Mutational analysis of a minibinder against LSm6

The target was U6 snRNA-associated Sm-like protein LSm6 from an unclassified Yarrowia.

Target sequence: MSSTDKVRYDPSSFLGEISGKKVNVRVSTGTTFSGVLQSVDGYMSIVLENAEELVDDKVVGIYDDDVFIRGNNVLYVAAADK

Starting binder sequence: SNYFRIFFFDNVGGLTIPLGLIVVPLSELDEDILEKVKKMIDYLVGKMTDKKIAEDTRKSAYKLAEKVAAEQ

Co-folded model of the target and the binder:
């Protein structure tokens, strides 16, 4: 009997499902970016639209242009809507 | 249909390694379920290689889950 580990561990499927939604992206440099998930490439590089940079839940930066986050810095991606 | 979703990764030598996904319907995210979410966060971040990063990530994820739960 095959394993039942078909739980959604595939990052590409997850990111595709939440594309266009507001997300929080935690990075290894100790900050969090909150913005609209615009795109993701095959290396987990993330583009956020209307992004804010957060430290301890306080906005420390607001970005007029898209924010590019290297995939190798990503520690979590979270979304809290449909 | 509305969910809290959070996917965790580890970064090792320039590689991004998926650890797992937590999905909870927002309508179910009360204090009891929040505690279960925190235990699942602990389990996933506990697999991270850098334990200082793991602890910081755990605290950040806790705060986010608490904020989301409070908005319900």
């Amino acid at each position: 009997m095959s394993s039942t580990d078909k739980v959604r561990y595939d990052p590409s499927s997850f990111l595709g499902e939440i594309s266009g939604k507001k997300v929080n992206v935690r990075v290894s440099t100790g900050t969090t970016f909150s913005g609209v998930l615009q795109s993701v490439d095959g290396y987990m590089s993330i583009v956020l639209e209307n992004a804010e940079e957060l430290v301890d839940d306080k906005v420390v930066g607001i970005y007029d242009d898209d924010v590019f986050i290297r995939g190798n810095n990503v520690l979590y991606v979270a979304a809290a809507d449909k | 249909s509305n969910y809290f979703r959070i996917f965790f990764f580890d970064n090792v030598g320039g590689l991004t390694i998926p650890l797992g996904l937590i999905v909870v319907p927002l309508s179910e995210l009360d204090e009891d379920i929040l505690e279960k979410v925190k235990k699942m966060i602990d389990y996933l971040v506990g697999k991270m290689t850098d334990k200082k990063i793991a602890e910081d990530t755990r605290k950040s994820a806790y705060k986010l889950a608490e904020k989301v739960a409070a908005e319900q």

All structures were computer models, and all binding outcomes were predicted from them rather than measured.

The first mutant combined I6W, G14M and L26F. Binder Ile6 had packed against target Tyr76 and Ala78, while Gly14 and Leu26 were peripheral. The predicted effect was negative. Although Phe26 reached target Ala80 and Lys82, Trp6 lost Tyr76, perhaps because its large ring fitted the site poorly.

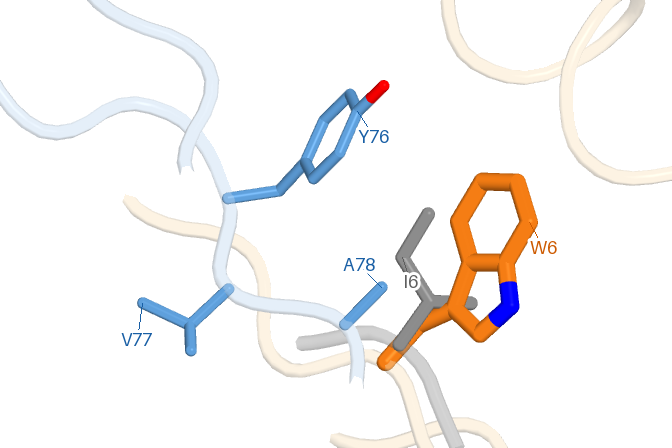
I6W beside target Tyr76, Val77 and Ala78, with the old side chain gray, the new one orange and target residues blue. Each close-up shows one of several predicted models, with close polar atoms joined by dashes; the text follows the consensus of the predictions, so the two can differ.

F7V, F8W and F9G altered the binder's first strand. Phe7 had covered target Tyr9, Asp10, Pro11 and Phe14; Phe8 had touched Tyr76; and Phe9 had contacted Pro11, Met44, Val74 and Leu75. This mutant was predicted to bind far more weakly, and no reliable complex emerged. Removing the rings at 7 and 9 probably sacrificed much hydrophobic packing.

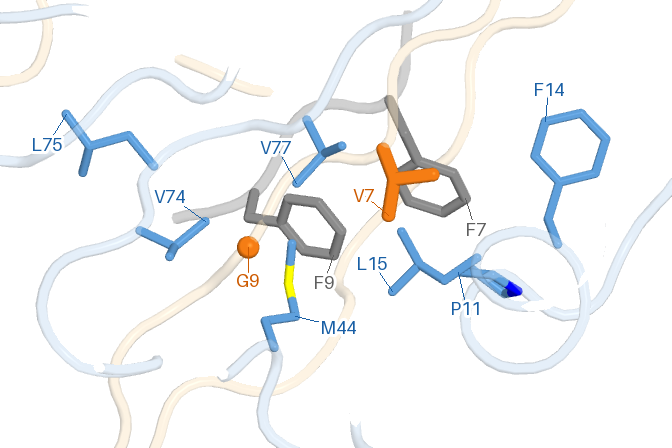
F7V and F9G with target Pro11, Phe14, Met44, Val74 and Leu75.

V23H and A70K replaced binder residues without lasting target contacts. Together they were expected to help, and this mutant became the reference. Neither new side chain engaged the target, and binder Ser60 lost its hydrogen bond to target Arg26, so the contacts left the gain unexplained.

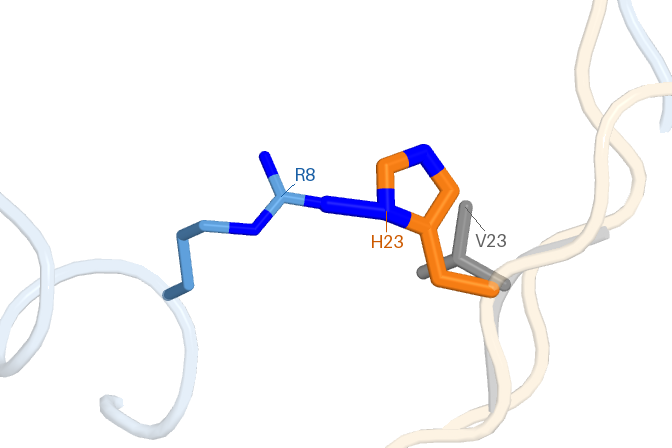
V23H with target Arg8.

Next came N11D, P18N and K63D. Binder Asn11 had touched target Asn72 and Asn73 and hydrogen-bonded to the Val74 backbone, Pro18 had rested on Pro11, and Lys63 had formed a salt bridge with Asp57. The predicted effect was strongly negative. Asn18 still met target Pro11, but Asp11 kept only Asn72 and the salt bridge vanished. Aspartate cannot donate a hydrogen bond as an amide does, which may have added to the cost of reversing the charge at 63.

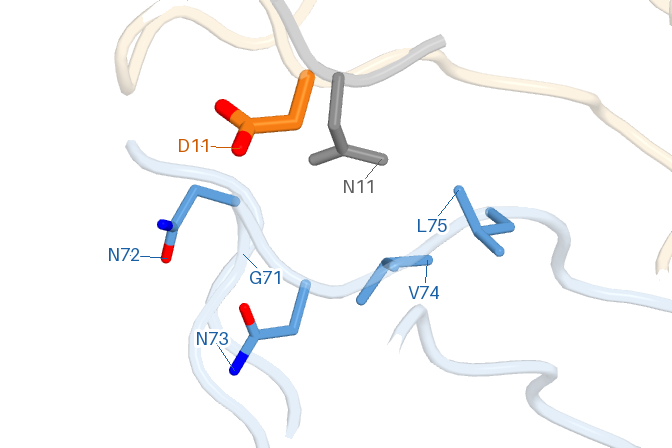
N11D beside target Asn72, Asn73 and Val74.

A65V and V68I enlarged residues in the binder's second helix, of which only Val68 had touched the target, at Ala80. Predicted binding was essentially unchanged. Ile68 made the same contact and Val65 made none, suggesting that the added bulk found little to bury.

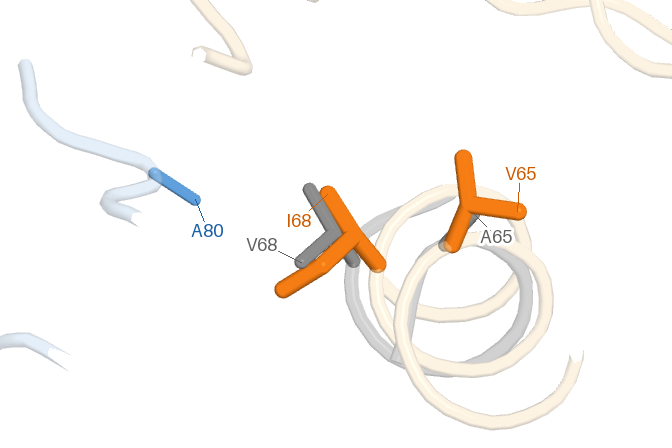
V68I and A65V with target Ala80.

N11M was then paired with I53A, which shortened a binder side chain lying on target Leu75. The pair was expected to hurt. Met11 touched target Ser28, Asn72, Asn73 and Leu75 but made no hydrogen bond to Val74, and Ala53 lost contact. The wider packing apparently did not offset these losses.

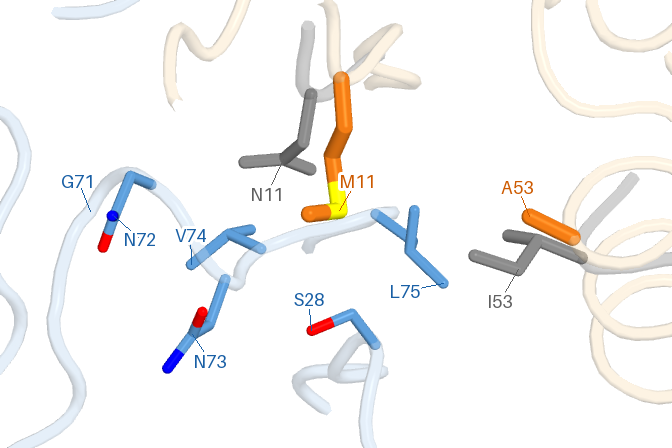
N11M and I53A with target Ser28, Asn72, Asn73, Val74 and Leu75.

F9L, L26V and A61H changed the binder ring beside target Met44, a loop residue near Ala80 and an alanine against Tyr76. Much weaker binding was predicted, with no dependable placement of the binder. Leucine may have underfilled its site while histidine crowded target Tyr76.

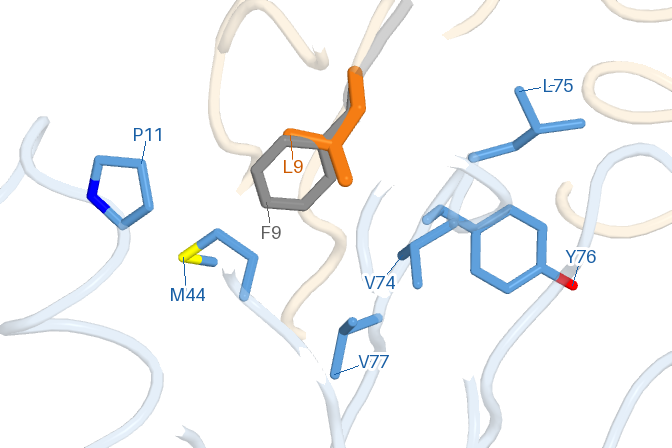
F9L, overlaid on the reference pose, with target Pro11, Met44, Val74 and Leu75.

I6Q, F8L and T57N each replaced a binder residue packed against target Tyr76. They were expected to hurt severely. Gln6 retained its neighbors, but Leu8 only grazed the tyrosine and Asn57 shifted to target Leu75. A thinner, more polar covering probably suited this aromatic ring poorly.

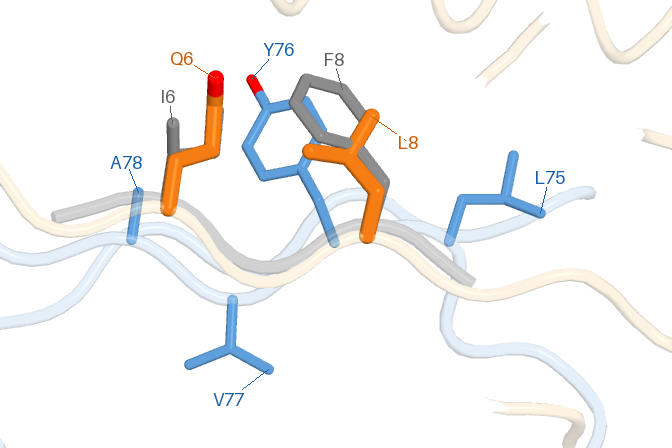
I6Q and F8L with target Leu75, Tyr76 and Ala78.

In the H23E, Y43N and D56E mutant, the first two binder positions had lacked steady target contacts, and Asp56 had only brushed target Arg26. It was predicted to bind more tightly and became the reference. Glu56 still only brushed the arginine, Asn43 stayed clear, and Glu23 lay near the like charge of target Glu17. These contacts did not account for the improvement.

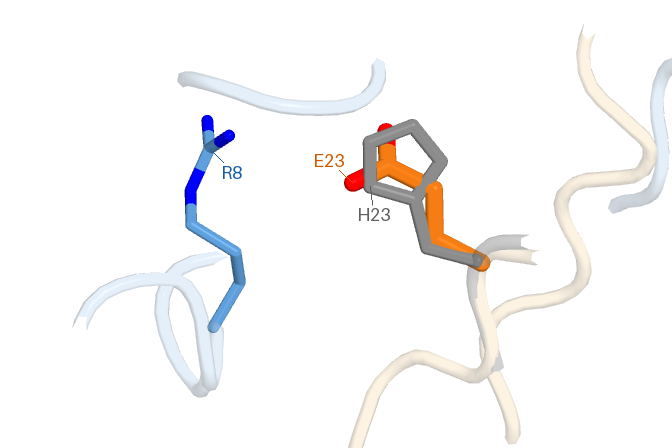
H23E with target Arg8.

F7Y and V68T introduced hydroxyl groups where the binder had packed on target Tyr9 to Pro11 and Phe14, and on Ala80, respectively. The predicted effect was neutral. Tyr7 preserved the ring's packing and added a hydrogen bond to the target Tyr9 backbone, while Thr68 loosened from Ala80. Both mutations may have been minor, or they may have cancelled.

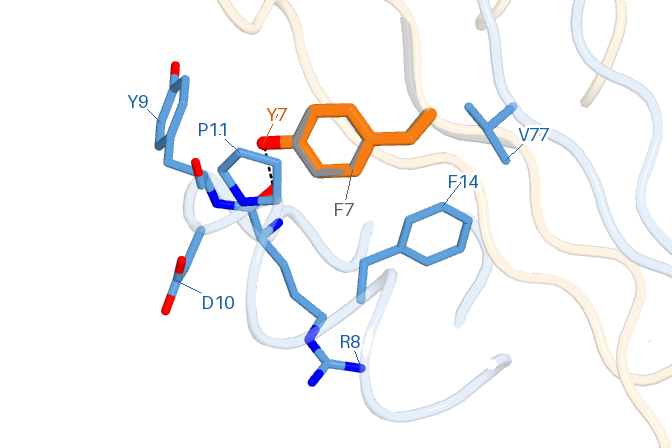
F7Y with target Tyr9, Asp10, Pro11 and Phe14.

I6V, F9M and E71W changed the binder residues on target Tyr76 and Met44, along with one just reaching Lys82. Weaker binding was predicted. Val6 kept its partners and Trp71 packed on target Ala80 and Lys82, but Met9 lost Pro11 and Met44, and binder Thr16 lost its hydrogen bond to target Gly71. A flexible chain seemed unable to span the patch as phenylalanine had.

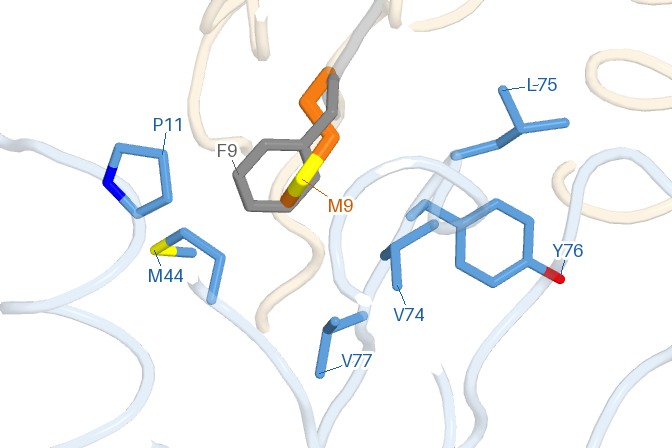
F9M with target Pro11, Met44, Val74 and Leu75.

F8W and V68Q replaced the binder's contacts with target Tyr76 and Ala80. The predicted effect was negative. Both contacts persisted, but binder Asn11 lost its packing and hydrogen bond with target Asn72. The larger indole may have displaced the strand, although glutamine could also have contributed.

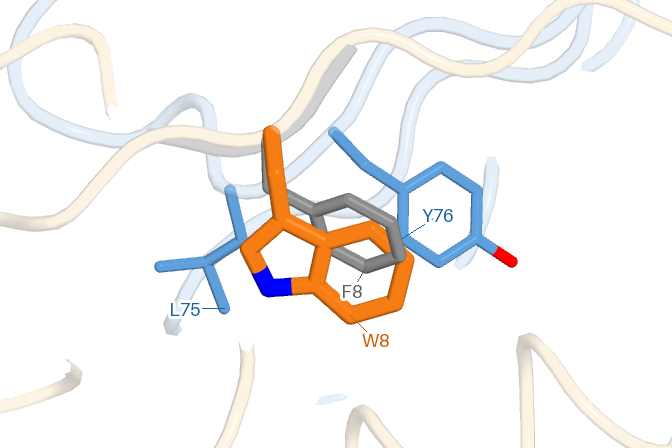
F8W with target Leu75 and Tyr76.

N2Y and P18M altered a binder residue skimming target Asp81 and the proline on target Pro11. This combination was expected to hurt. Tyr2 packed on target Asp81 and Lys82 and hydrogen-bonded to the latter's backbone. Met18 kept its contact, yet binder Phe7 lost target Tyr9, Asp10 and Pro11, a loss that plausibly outweighed the terminal gains.

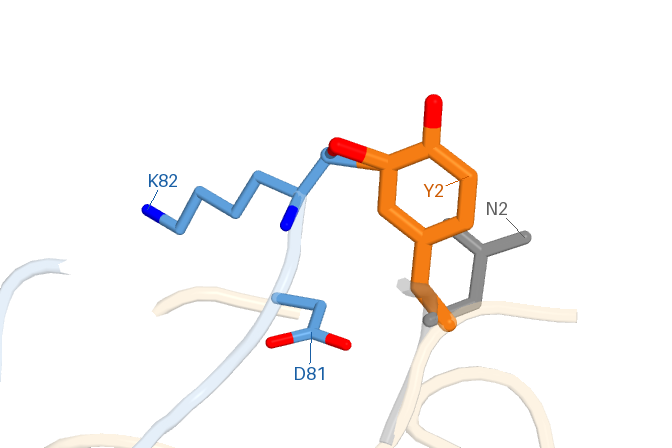
N2Y with target Asp81 and Lys82.

S1Q, I6Y and L26W followed. Binder Ser1 had lain loosely by target Lys21 and Asp81, Ile6 on Tyr76 and Ala78, and Leu26 on Lys82. The mutant was predicted to bind more weakly. Gln1 made no steady contact, and Trp26 spread over target Ala80 to Lys82. Tyr6 kept its partners, but binder Leu64 left target Tyr76, possibly crowded out by the new ring.

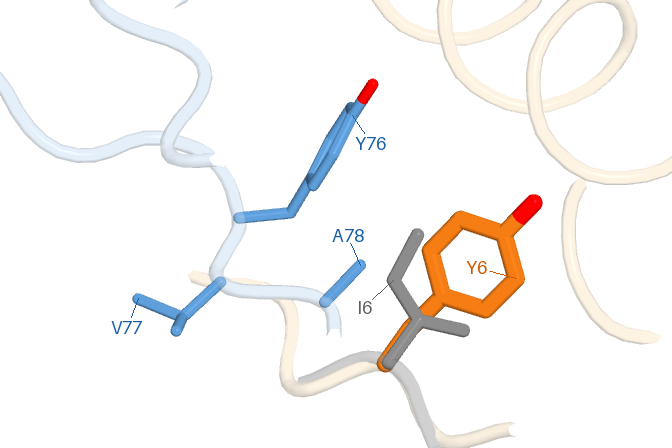
I6Y with target Tyr76, Val77 and Ala78.

Y3W, E56H and V68I involved binder residues lightly touching target Ala79 to Asp81, grazing Arg26 and packing on Ala80, respectively. They were expected neither to help nor to hurt. Trp3 formed a backbone hydrogen bond with target Asp81, while His56 and Ile68 behaved like their predecessors. These edge positions appeared tolerant.

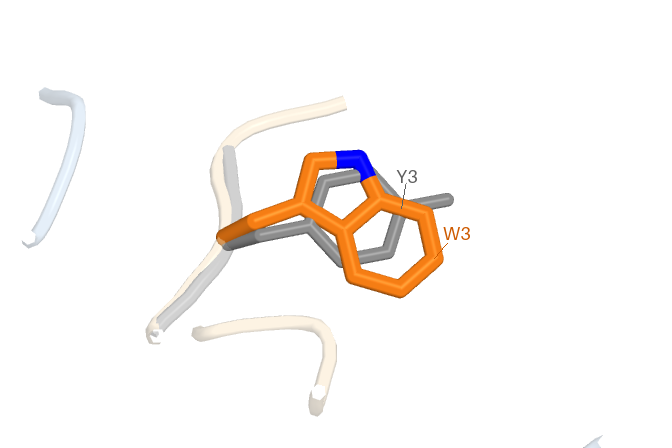
Y3W, with no target residue close enough to be drawn.

S1K, R5I and I6W changed the binder's N-terminal residue, the arginine that packed on target Phe14 and formed a salt bridge with Glu17, and the isoleucine on Tyr76. The predicted effect was strongly negative. Lys1 stayed peripheral and Ile5 touched target Phe14 and Lys82, but the salt bridge was gone. Trp6 kept its partners, while binder Val68 left target Ala80. Lost charge pairing and excess bulk may both have mattered.

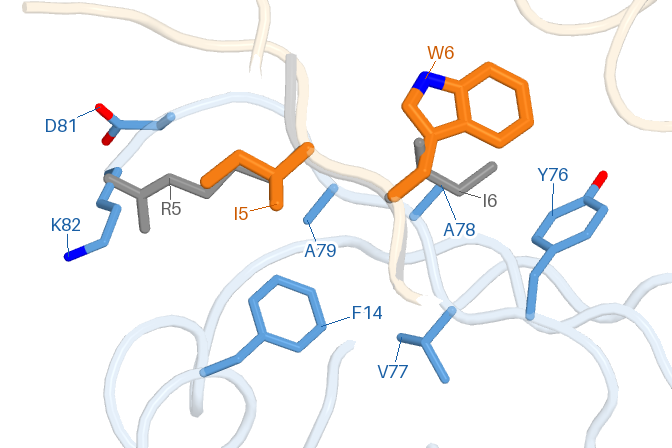
R5I and I6W with target Phe14, Tyr76, Ala78 and Lys82.

F9L and N11Y replaced the binder ring on target Pro11, Met44, Val74 and Leu75 and the amide bonded to the Asn72 backbone. They were expected to hurt. Leu9 kept its backbone pairing but packed only on target Met44. Tyr11 touched target Asn72 without a hydrogen bond, and binder Thr16 lost its bond to target Gly71. Reduced packing and lost polar anchoring were the likely causes.

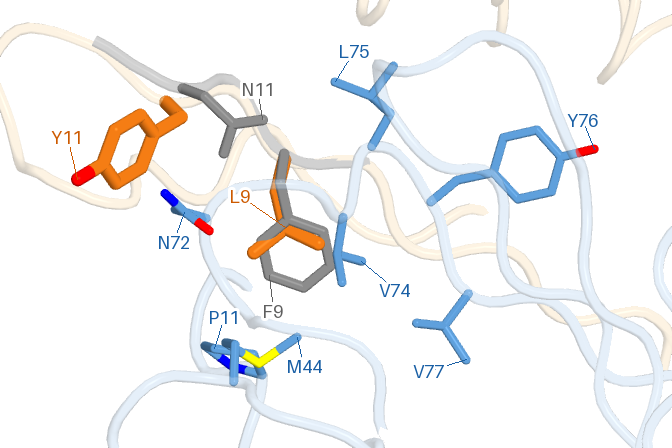
F9L and N11Y with target Pro11, Met44, Asn72, Val74 and Leu75.

The best design overall carried V23E (by way of histidine), Y43N, D56E and A70K. It was predicted to bind much more tightly than the starting binder, with a confidently modeled interface, although direct contacts did not explain the gain.

Final binder sequence: SNYFRIFFFDNVGGLTIPLGLIEVPLSELDEDILEKVKKMIDNLVGKMTDKKIAEETRKSAYKLAEKVAKEQ

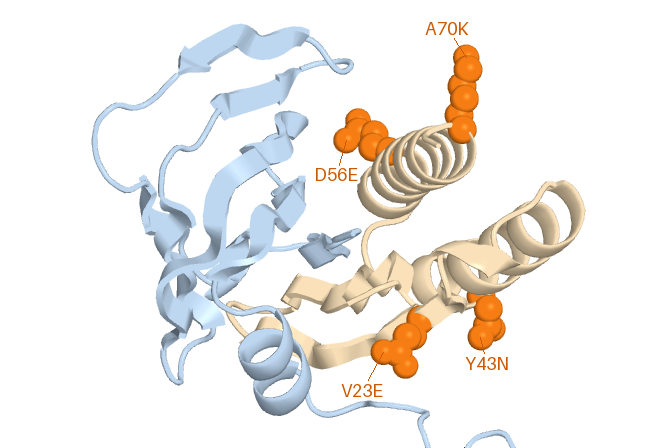
The final complex, with the target pale blue, the binder pale orange and side chains differing from the start as orange spheres.

The predictions favored a binder strand whose residues 5, 7 and 9 paired with the backbone of target Ala79, Val77 and Leu75. On one face, they favored arginine at 5 for target Glu17, phenylalanine or tyrosine at 7 over Pro11 and Phe14, and phenylalanine at 9 against Met44 and Val74. On the other, binder Ile6 and Phe8, supported by Thr57, Ser60 and Leu64, enclosed target Tyr76, while Ile53 covered Leu75. Binder Asn11 and Thr16 supplied hydrogen bonds to the backbone around target Asn72.

Because mutations came in groups, these preferences remained inferences. The predictions argued against shrinking the rings at binder positions 7 and 9, resizing the side chains at 6 and 8, replacing Asn11 or Pro18, and removing the positive charges at 5 and 63. Large aromatics near the target's C-terminus added contacts without an overall predicted gain. The favored mutants left the central strand intact and placed polar or charged residues at the margins of the interface or outside it.